Shaping a nanobody against an HxlR-type helix-turn-helix protein

The nanobody covered a mostly helical surface of a bacterial HTH hxlR-type domain-containing protein, where hydrophobic side chains lay among polar and charged ones. All structures, and every judgment of whether binding rose, fell or held, were computed rather than measured.

Target sequence: MELKPELCRVDDALGIIVGKWKPIILLILLQDGTKRFSELKRRVPGITQKMLTNQLRELEKEDIIIRKVYPEVPPKVEYSISEYGKSLEPILTAMHDWGTNHTMRKNKATAE

Starting nanobody: EVQLVESGGGLVQPGGSLTLSCAASGFTFKYNYMAWYRQAPGKKRELVAGIGVGGMPNYMDSVKGRFTISRDNAKNSVYLQMNSLRAEDTAVYYCATVNALDVILVPDYEDYILWGQGTLVTVSS

In silico complex, binder last:
Amino acid sequence: MELKPELCRVDDALGIIVGKWKPIILLILLQDGTKRFSELKRRVPGITQKMLTNQLRELEKEDIIIRKVYPEVPPKVEYSISEYGKSLEPILTAMHDWGTNHTMRKNKATAE
Amino acid sequence: EVQLVESGGGLVQPGGSLTLSCAASGFTFKYNYMAWYRQAPGKKRELVAGIGVGGMPNYMDSVKGRFTISRDNAKNSVYLQMNSLRAEDTAVYYCATVNALDVILVPDYEDYILWGQGTLVTVSS
Repeated sequence: MELKPELCRVDDALGIIVGKWKPIILLILLQDGTKRFSELKRRVPGITQKMLTNQLRELEKEDIIIRKVYPEVPPKVEYSISEYGKSLEPILTAMHDWGTNHTMRKNKATAE
Repeated sequence: EVQLVESGGGLVQPGGSLTLSCAASGFTFKYNYMAWYRQAPGKKRELVAGIGVGGMPNYMDSVKGRFTISRDNAKNSVYLQMNSLRAEDTAVYYCATVNALDVILVPDYEDYILWGQGTLVTVSS
């Protein structure tokens, strides 16, 4: 029996967290705790309001983050990492570290 | 207060060993990239070793296999175990840090926002 990509549970995890923005959004919430939309947008360079909205909706759909709406005028909306979402922290930090070291290795090779 | 404090420097013979420590306070250590730099007299400060948020180390070529960087998030500390010391390792060693999310690219010397005062390591016979 040949191994096919769809039999690998790694691709399920990649399907949830892959994207330019999802890892950094999750790391901000893990590090800094609960954030409003404008605070997240300020911390993520280059993200548009539409992109951030879409990313947050996808993460909420997967129960990775929690969206709370407070009945104020105007309404206060906050985002936080869920207990389930916290289980991604070791994965995200390992990927960040690997990416950092890989880039250092590339920069060293081009400088030589 | 927000600070890094190095310790463990001293005089040691070639081939000897030392353990440097860097204690952090006043910030969330867990999410910071930590690095050791060194500066020999008359030389530029150079990166010796770094360690990422998830604990993955990196080293300059001349110390690889001799030095080991590690971190202990419970003690807000980073360590540099230096073995097989050579005269060219003589320098003031500095601990440095930057929040990992505040640097999109690999941290360069200019990216570090907080530095310790340094600890002197002298390797001589």

Numbering runs sequentially along each chain, not by an antibody scheme. Mutations were always in the nanobody, and each variant was built on and compared with the best so far, the working design.

The first variant was Y31H/G52A. In CDR1, Y31 lay against target Q31 and hydrogen-bonded to E89 and the L30 backbone, while G52 in CDR2 grazed target D97. Predicted binding was severely impaired. No reliable pose emerged. Histidine may have been too short to replace tyrosine, though G52A could have contributed.

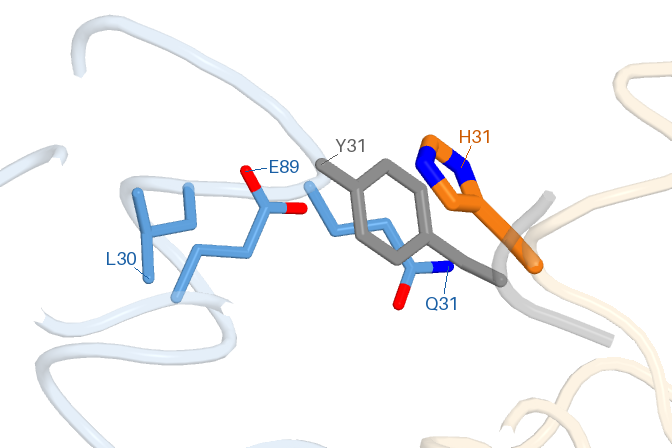
Y31H near target L30, Q31 and E89, with the old side chain gray, the new one orange and target residues blue. These views use one predicted model apiece and draw its polar contacts as dashes; the text follows the consensus of the predictions, so the two can differ.

Y31H/N58S paired the same histidine with a change at CDR2 residue N58, which hydrogen-bonded to target N101 and touched M104. The model expected binding to fall sharply and could not place the nanobody confidently. Y31H was the common suspect, but was never tested alone.

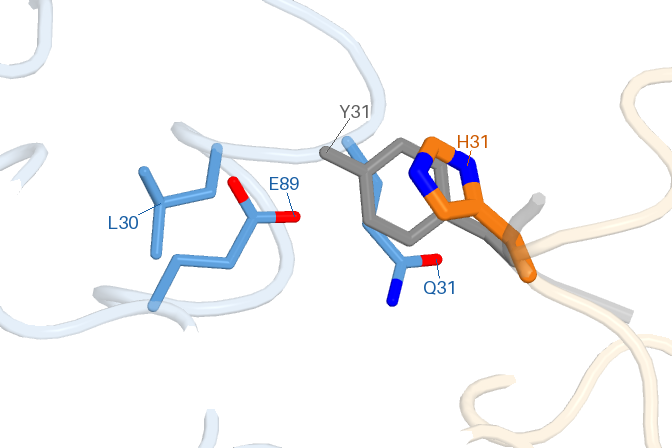
Y31H beside target L30, Q31 and E89.

M56V/V106T changed M56 in CDR2, which rested on target D97, W98 and N101, and V106 in CDR3, which met target T100, T103 and M104. The pair left a weaker predicted binder, with an uncertain pose. Valine may have lacked methionine's reach.

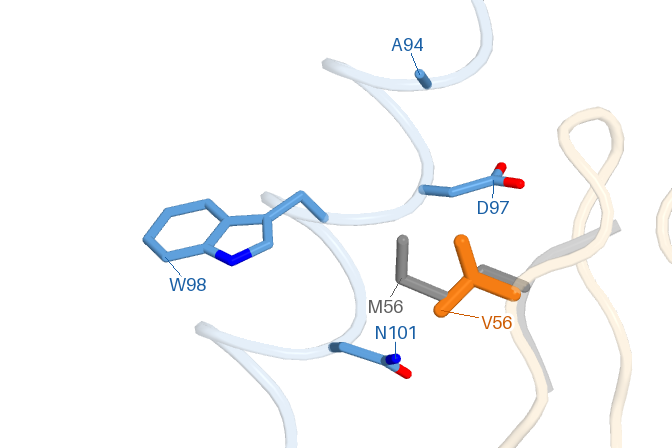
M56V with target A94, D97, W98 and N101.

Y31W/G54Q replaced the hydrogen-bonding tyrosine along with G54 in CDR2, whose backbone bonded to target D97. With these mutations, the nanobody was predicted to bind better, and it became the working design. W31 spread over target L27, L30, Q31, E89 and T93. Q54 kept the backbone bond, touched target P90, T93 and A94, and hydrogen-bonded to T93. Broader packing probably outweighed the lost tyrosine bonds.

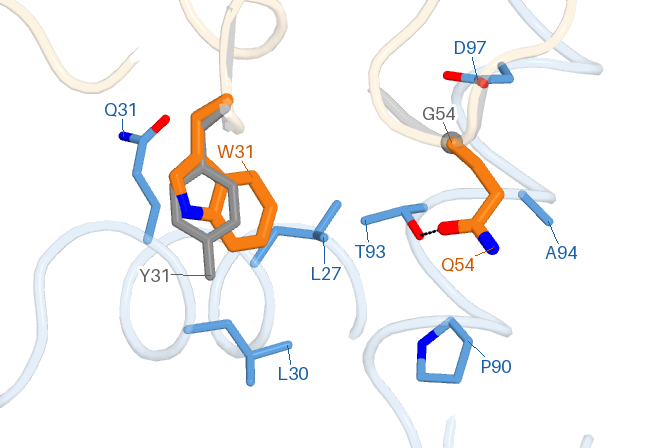
Y31W/G54Q among target L30, Q31, P90, T93, A94 and D97.

Y33I/Q54A trimmed that glutamine and replaced Y33 in CDR1, which by then only brushed target T100 and M104. The modelled interface became stronger, and both mutations were carried forward. A54 sat against target T93, A94 and D97 with its backbone bond intact, while I33 scarcely reached target H96. A methyl group may have fitted the helix neatly, but neither mutation was isolated.

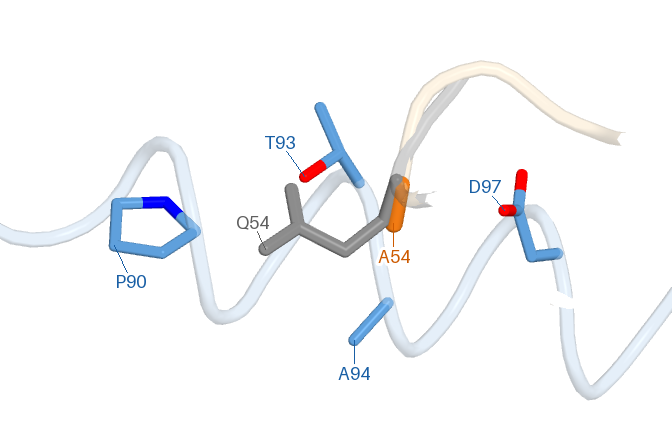
Q54A against target P90, T93, A94 and D97.

G52Y/A100Q enlarged G52 and CDR3 residue A100, which skimmed target D97 and H96 respectively. The computed verdict was a roughly equivalent binder, so the working design stayed. Y52 met target D97, T100 and N101, and Q100 hydrogen-bonded to target H96. However, binder P57 and N58 lost their bonds to target N101, perhaps cancelling the gains.

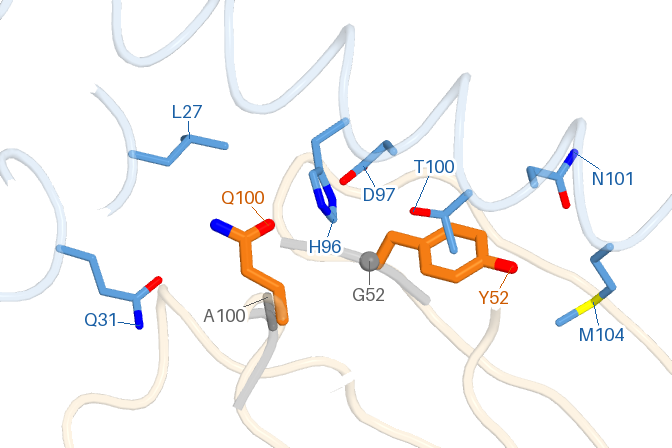
G52Y/A100Q with target H96, D97, T100 and N101.

K30H replaced the CDR1 lysine that formed a salt bridge with target E89. Predicted binding was impaired. H30 made no lasting contact, probably because a shorter, mostly neutral side chain could not sustain the charge pair.

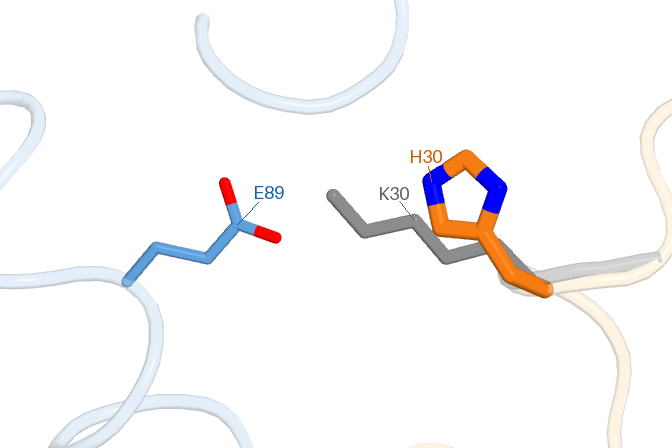
K30H near target E89.

K30Y/G55D changed the same lysine and G55 in CDR2, whose backbone bonded to target D97. The model expected binding to fall. Y30 touched and hydrogen-bonded to target E89, and D55 kept the backbone bond. Losing the salt bridge, placing an acid near target D97, or both could explain the drop.

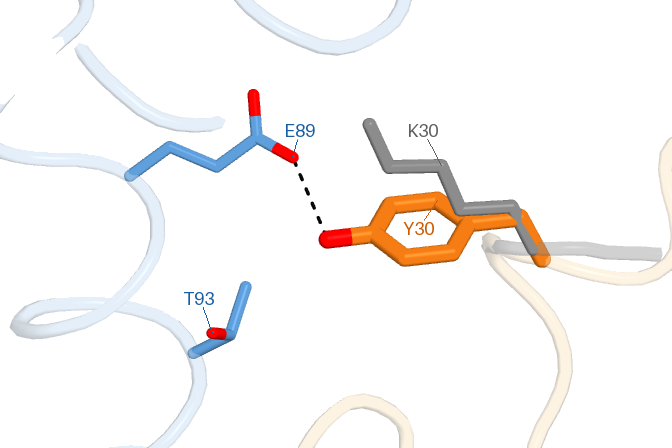
K30Y beside target E89 and T93.

M56I altered the methionine now lying across target A94, D97 and W98. It left the nanobody a weaker binder in the model. I56 kept the other contacts but missed W98, suggesting that a long, unbranched side chain was needed to reach the ring.

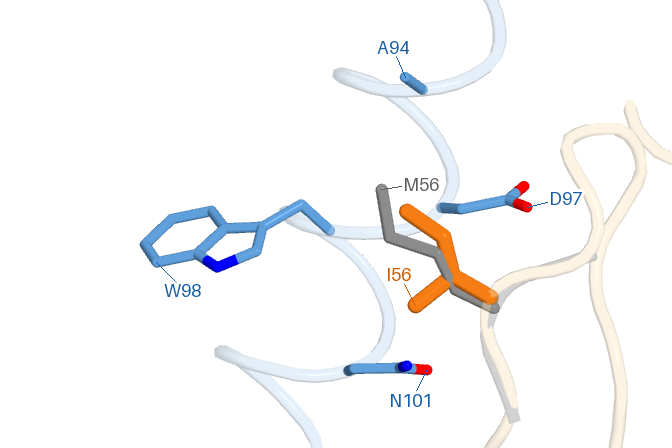
M56I with target A94, D97, W98 and N101.

W31Y put tyrosine back where tryptophan covered target L30, Q31, E89 and T93. With this mutation, the nanobody was expected to bind worse. Y31 regained its hydrogen bonds but did not reach T93. This single change supported the idea that the larger ring's packing was worth more than those bonds.

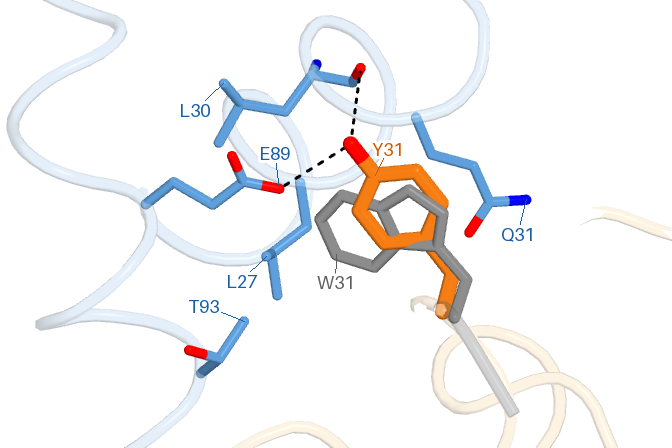
W31Y among target L27, L30, Q31, E89 and T93.

A54N/N58D changed the alanine against target T93, A94 and D97 and the asparagine bonded to target N101. The predicted interface became much weaker, with no dependable pose. A polar group at 54 or a negative charge at 58 might have been responsible.

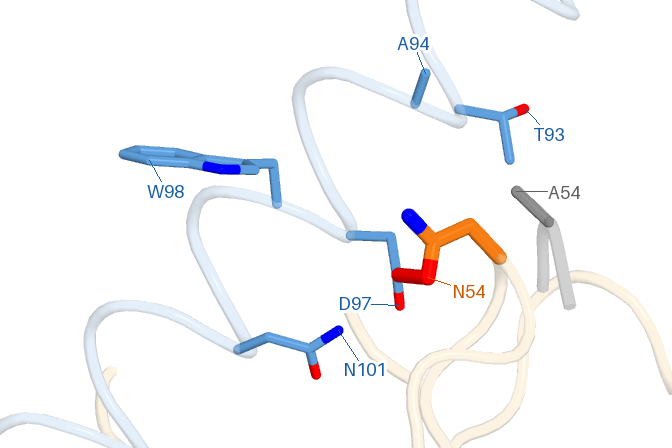
A54N near target T93, A94 and D97.

A54K/N99L replaced that alanine together with N99 in CDR3, which hydrogen-bonded to target Q31. The computed verdict was a far poorer binder, without a settled pose. Leucine's side chain could not make that bond, and lysine may have been costly to bury against the helix.

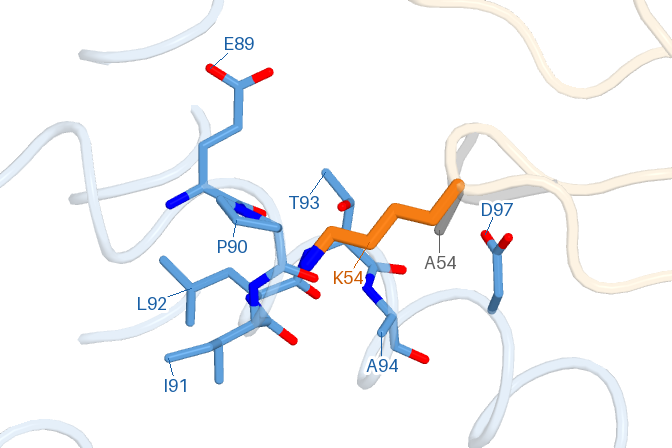
A54K laid onto the earlier design's pose, near target E89, P90, T93, A94 and D97.

P57Y/L101E changed P57 in CDR2, whose backbone bonded to target N101, and L101 in CDR3, which nestled against target L27, I28 and Q31. Modelled binding was greatly impaired, and no pose was trustworthy. A carboxylate on that largely hydrophobic patch was a plausible cause, although removing proline might also have disturbed CDR2.

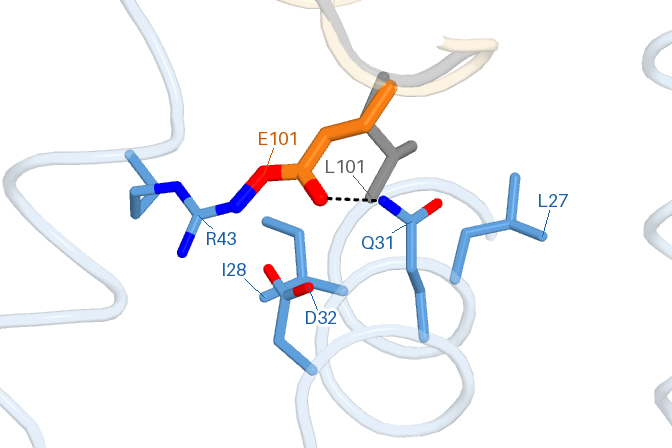
L101E with target L27, I28, Q31, D32 and R43.

N58E replaced the asparagine that met target N101 and M104. The model expected binding to fall steeply. E58 still touched M104 and gained a salt bridge with target K108, but lost the N101 hydrogen bond, and binder D61 no longer packed against K108. The new charge pair apparently could not replace a well-placed neutral amide.

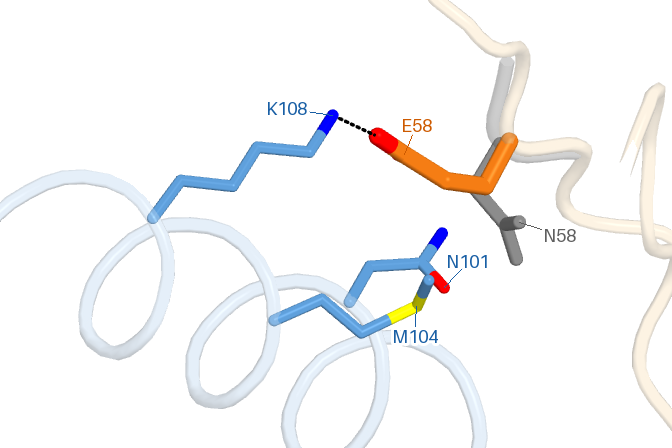
N58E beside target N101, M104 and K108.

W31Y/N99D changed the tryptophan and asparagine that both contacted target Q31. The pair left a weaker predicted binder. Y31 again missed target T93, D99 hardly met Q31, and the salt bridge from binder K30 to target E89 disappeared. Since W31Y was unfavorable alone, the share due to N99D was unclear.

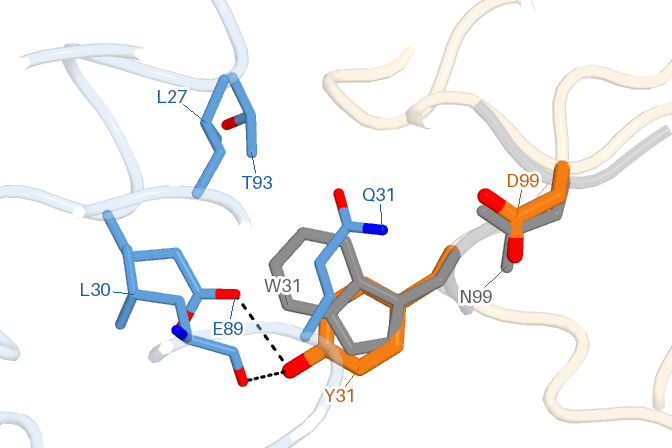
W31Y/N99D among target L27, L30, Q31, E89 and T93.

M56T/V106Q replaced the methionine on target A94, D97 and W98, plus V106, which by then had no stable contact. The nanobody was predicted to bind worse. T56 added a hydrogen bond to D97 but lost A94 and W98, and Q106 found no steady partner. Lost reach at 56 was again the likely cause.

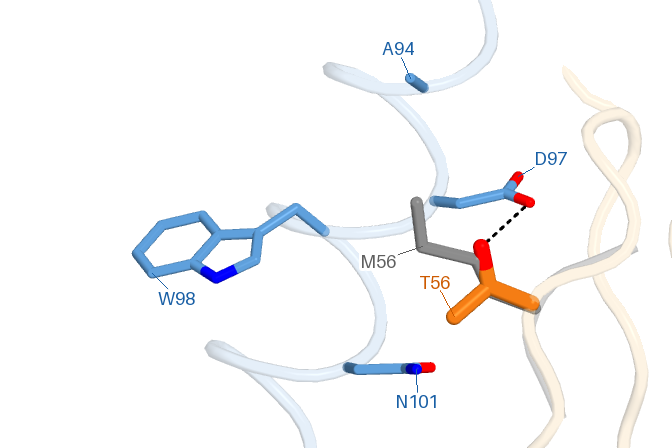
M56T with target A94, D97, W98 and N101.

I33T/A54L altered I33, at the fringe of target H96, and A54, against target T93, A94 and D97. The computed interface became far weaker, and the pose was unresolved. Branched leucine may have fitted poorly, but size alone was no explanation, since glutamine had been accommodated there. I33T could also have mattered.

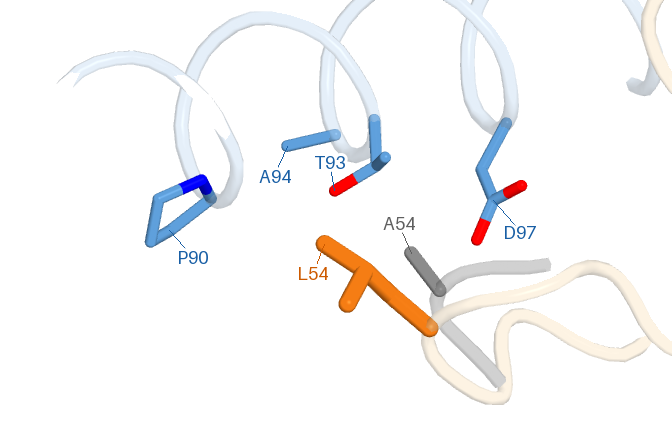
A54L near target P90, T93, A94 and D97.

V53D changed the CDR2 valine that leaned on target T93 and bonded through its backbone to target D97. The predicted verdict was a much weaker binder, with no convincing pose. Aspartate probably sacrificed hydrophobic packing while repelling D97.

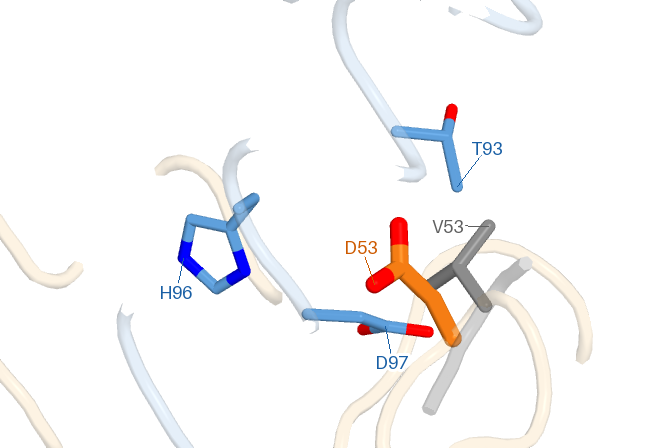
V53D beside target T93, H96 and D97.

A100L enlarged the CDR3 alanine that just grazed target H96. Predicted binding was improved, and the mutation was kept. L100 packed against H96, presumably filling space that alanine had left open. Glutamine there had offered a hydrogen bond instead, but only alongside G52Y, so the two could not be compared cleanly.

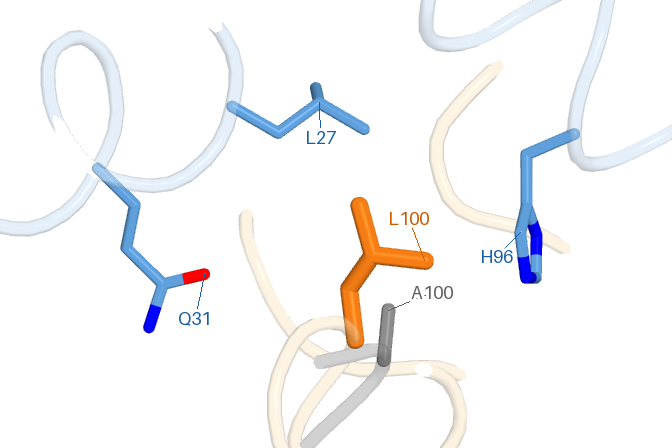
A100L with target L27, Q31 and H96.

The best design overall carried Y31W/Y33I/G54A/A100L. It had a confidently modelled interface and was predicted to bind far better than the start.

Its sequence: EVQLVESGGGLVQPGGSLTLSCAASGFTFKWNIMAWYRQAPGKKRELVAGIGVAGMPNYMDSVKGRFTISRDNAKNSVYLQMNSLRAEDTAVYYCATVNLLDVILVPDYEDYILWGQGTLVTVSS

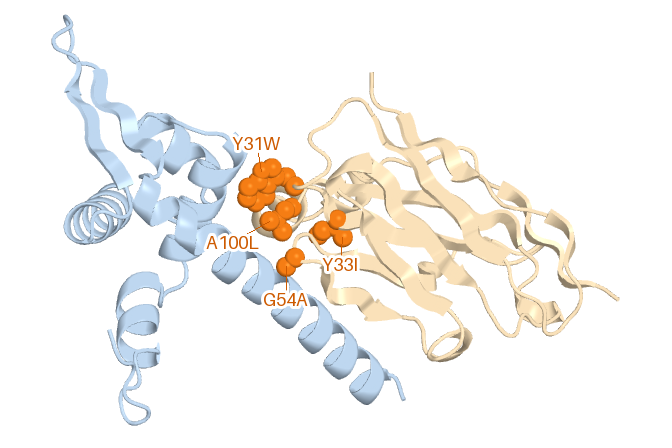
The final complex, with the target pale blue, the nanobody pale orange and side chains differing from the start as orange spheres.

Against this target, the predictions favored hydrophobic packing around well-placed polar contacts. In CDR1, that meant lysine at 30 to pair with target E89, and tryptophan at 31 to span target L30, Q31 and T93. In CDR2, the backbone of residues 53 to 56 held target D97, with valine preferred at 53, compact alanine at 54 and glycine retained at 55. Position 56 needed methionine's reach to target W98, and position 58 a neutral amide for target N101. In CDR3, the favored design kept asparagine at 99 for target Q31, with leucines at 100 and 101 covering target H96 and the L27 and I28 patch.

The predictions argued against acids at 53 and 58, shorter branched residues at 56, smaller rings at 31 and losing the positive charge at 30. Acids at 55, 99 and 101, and asparagine, lysine or leucine at 54, also looked unfavorable, though that evidence came only from paired mutations.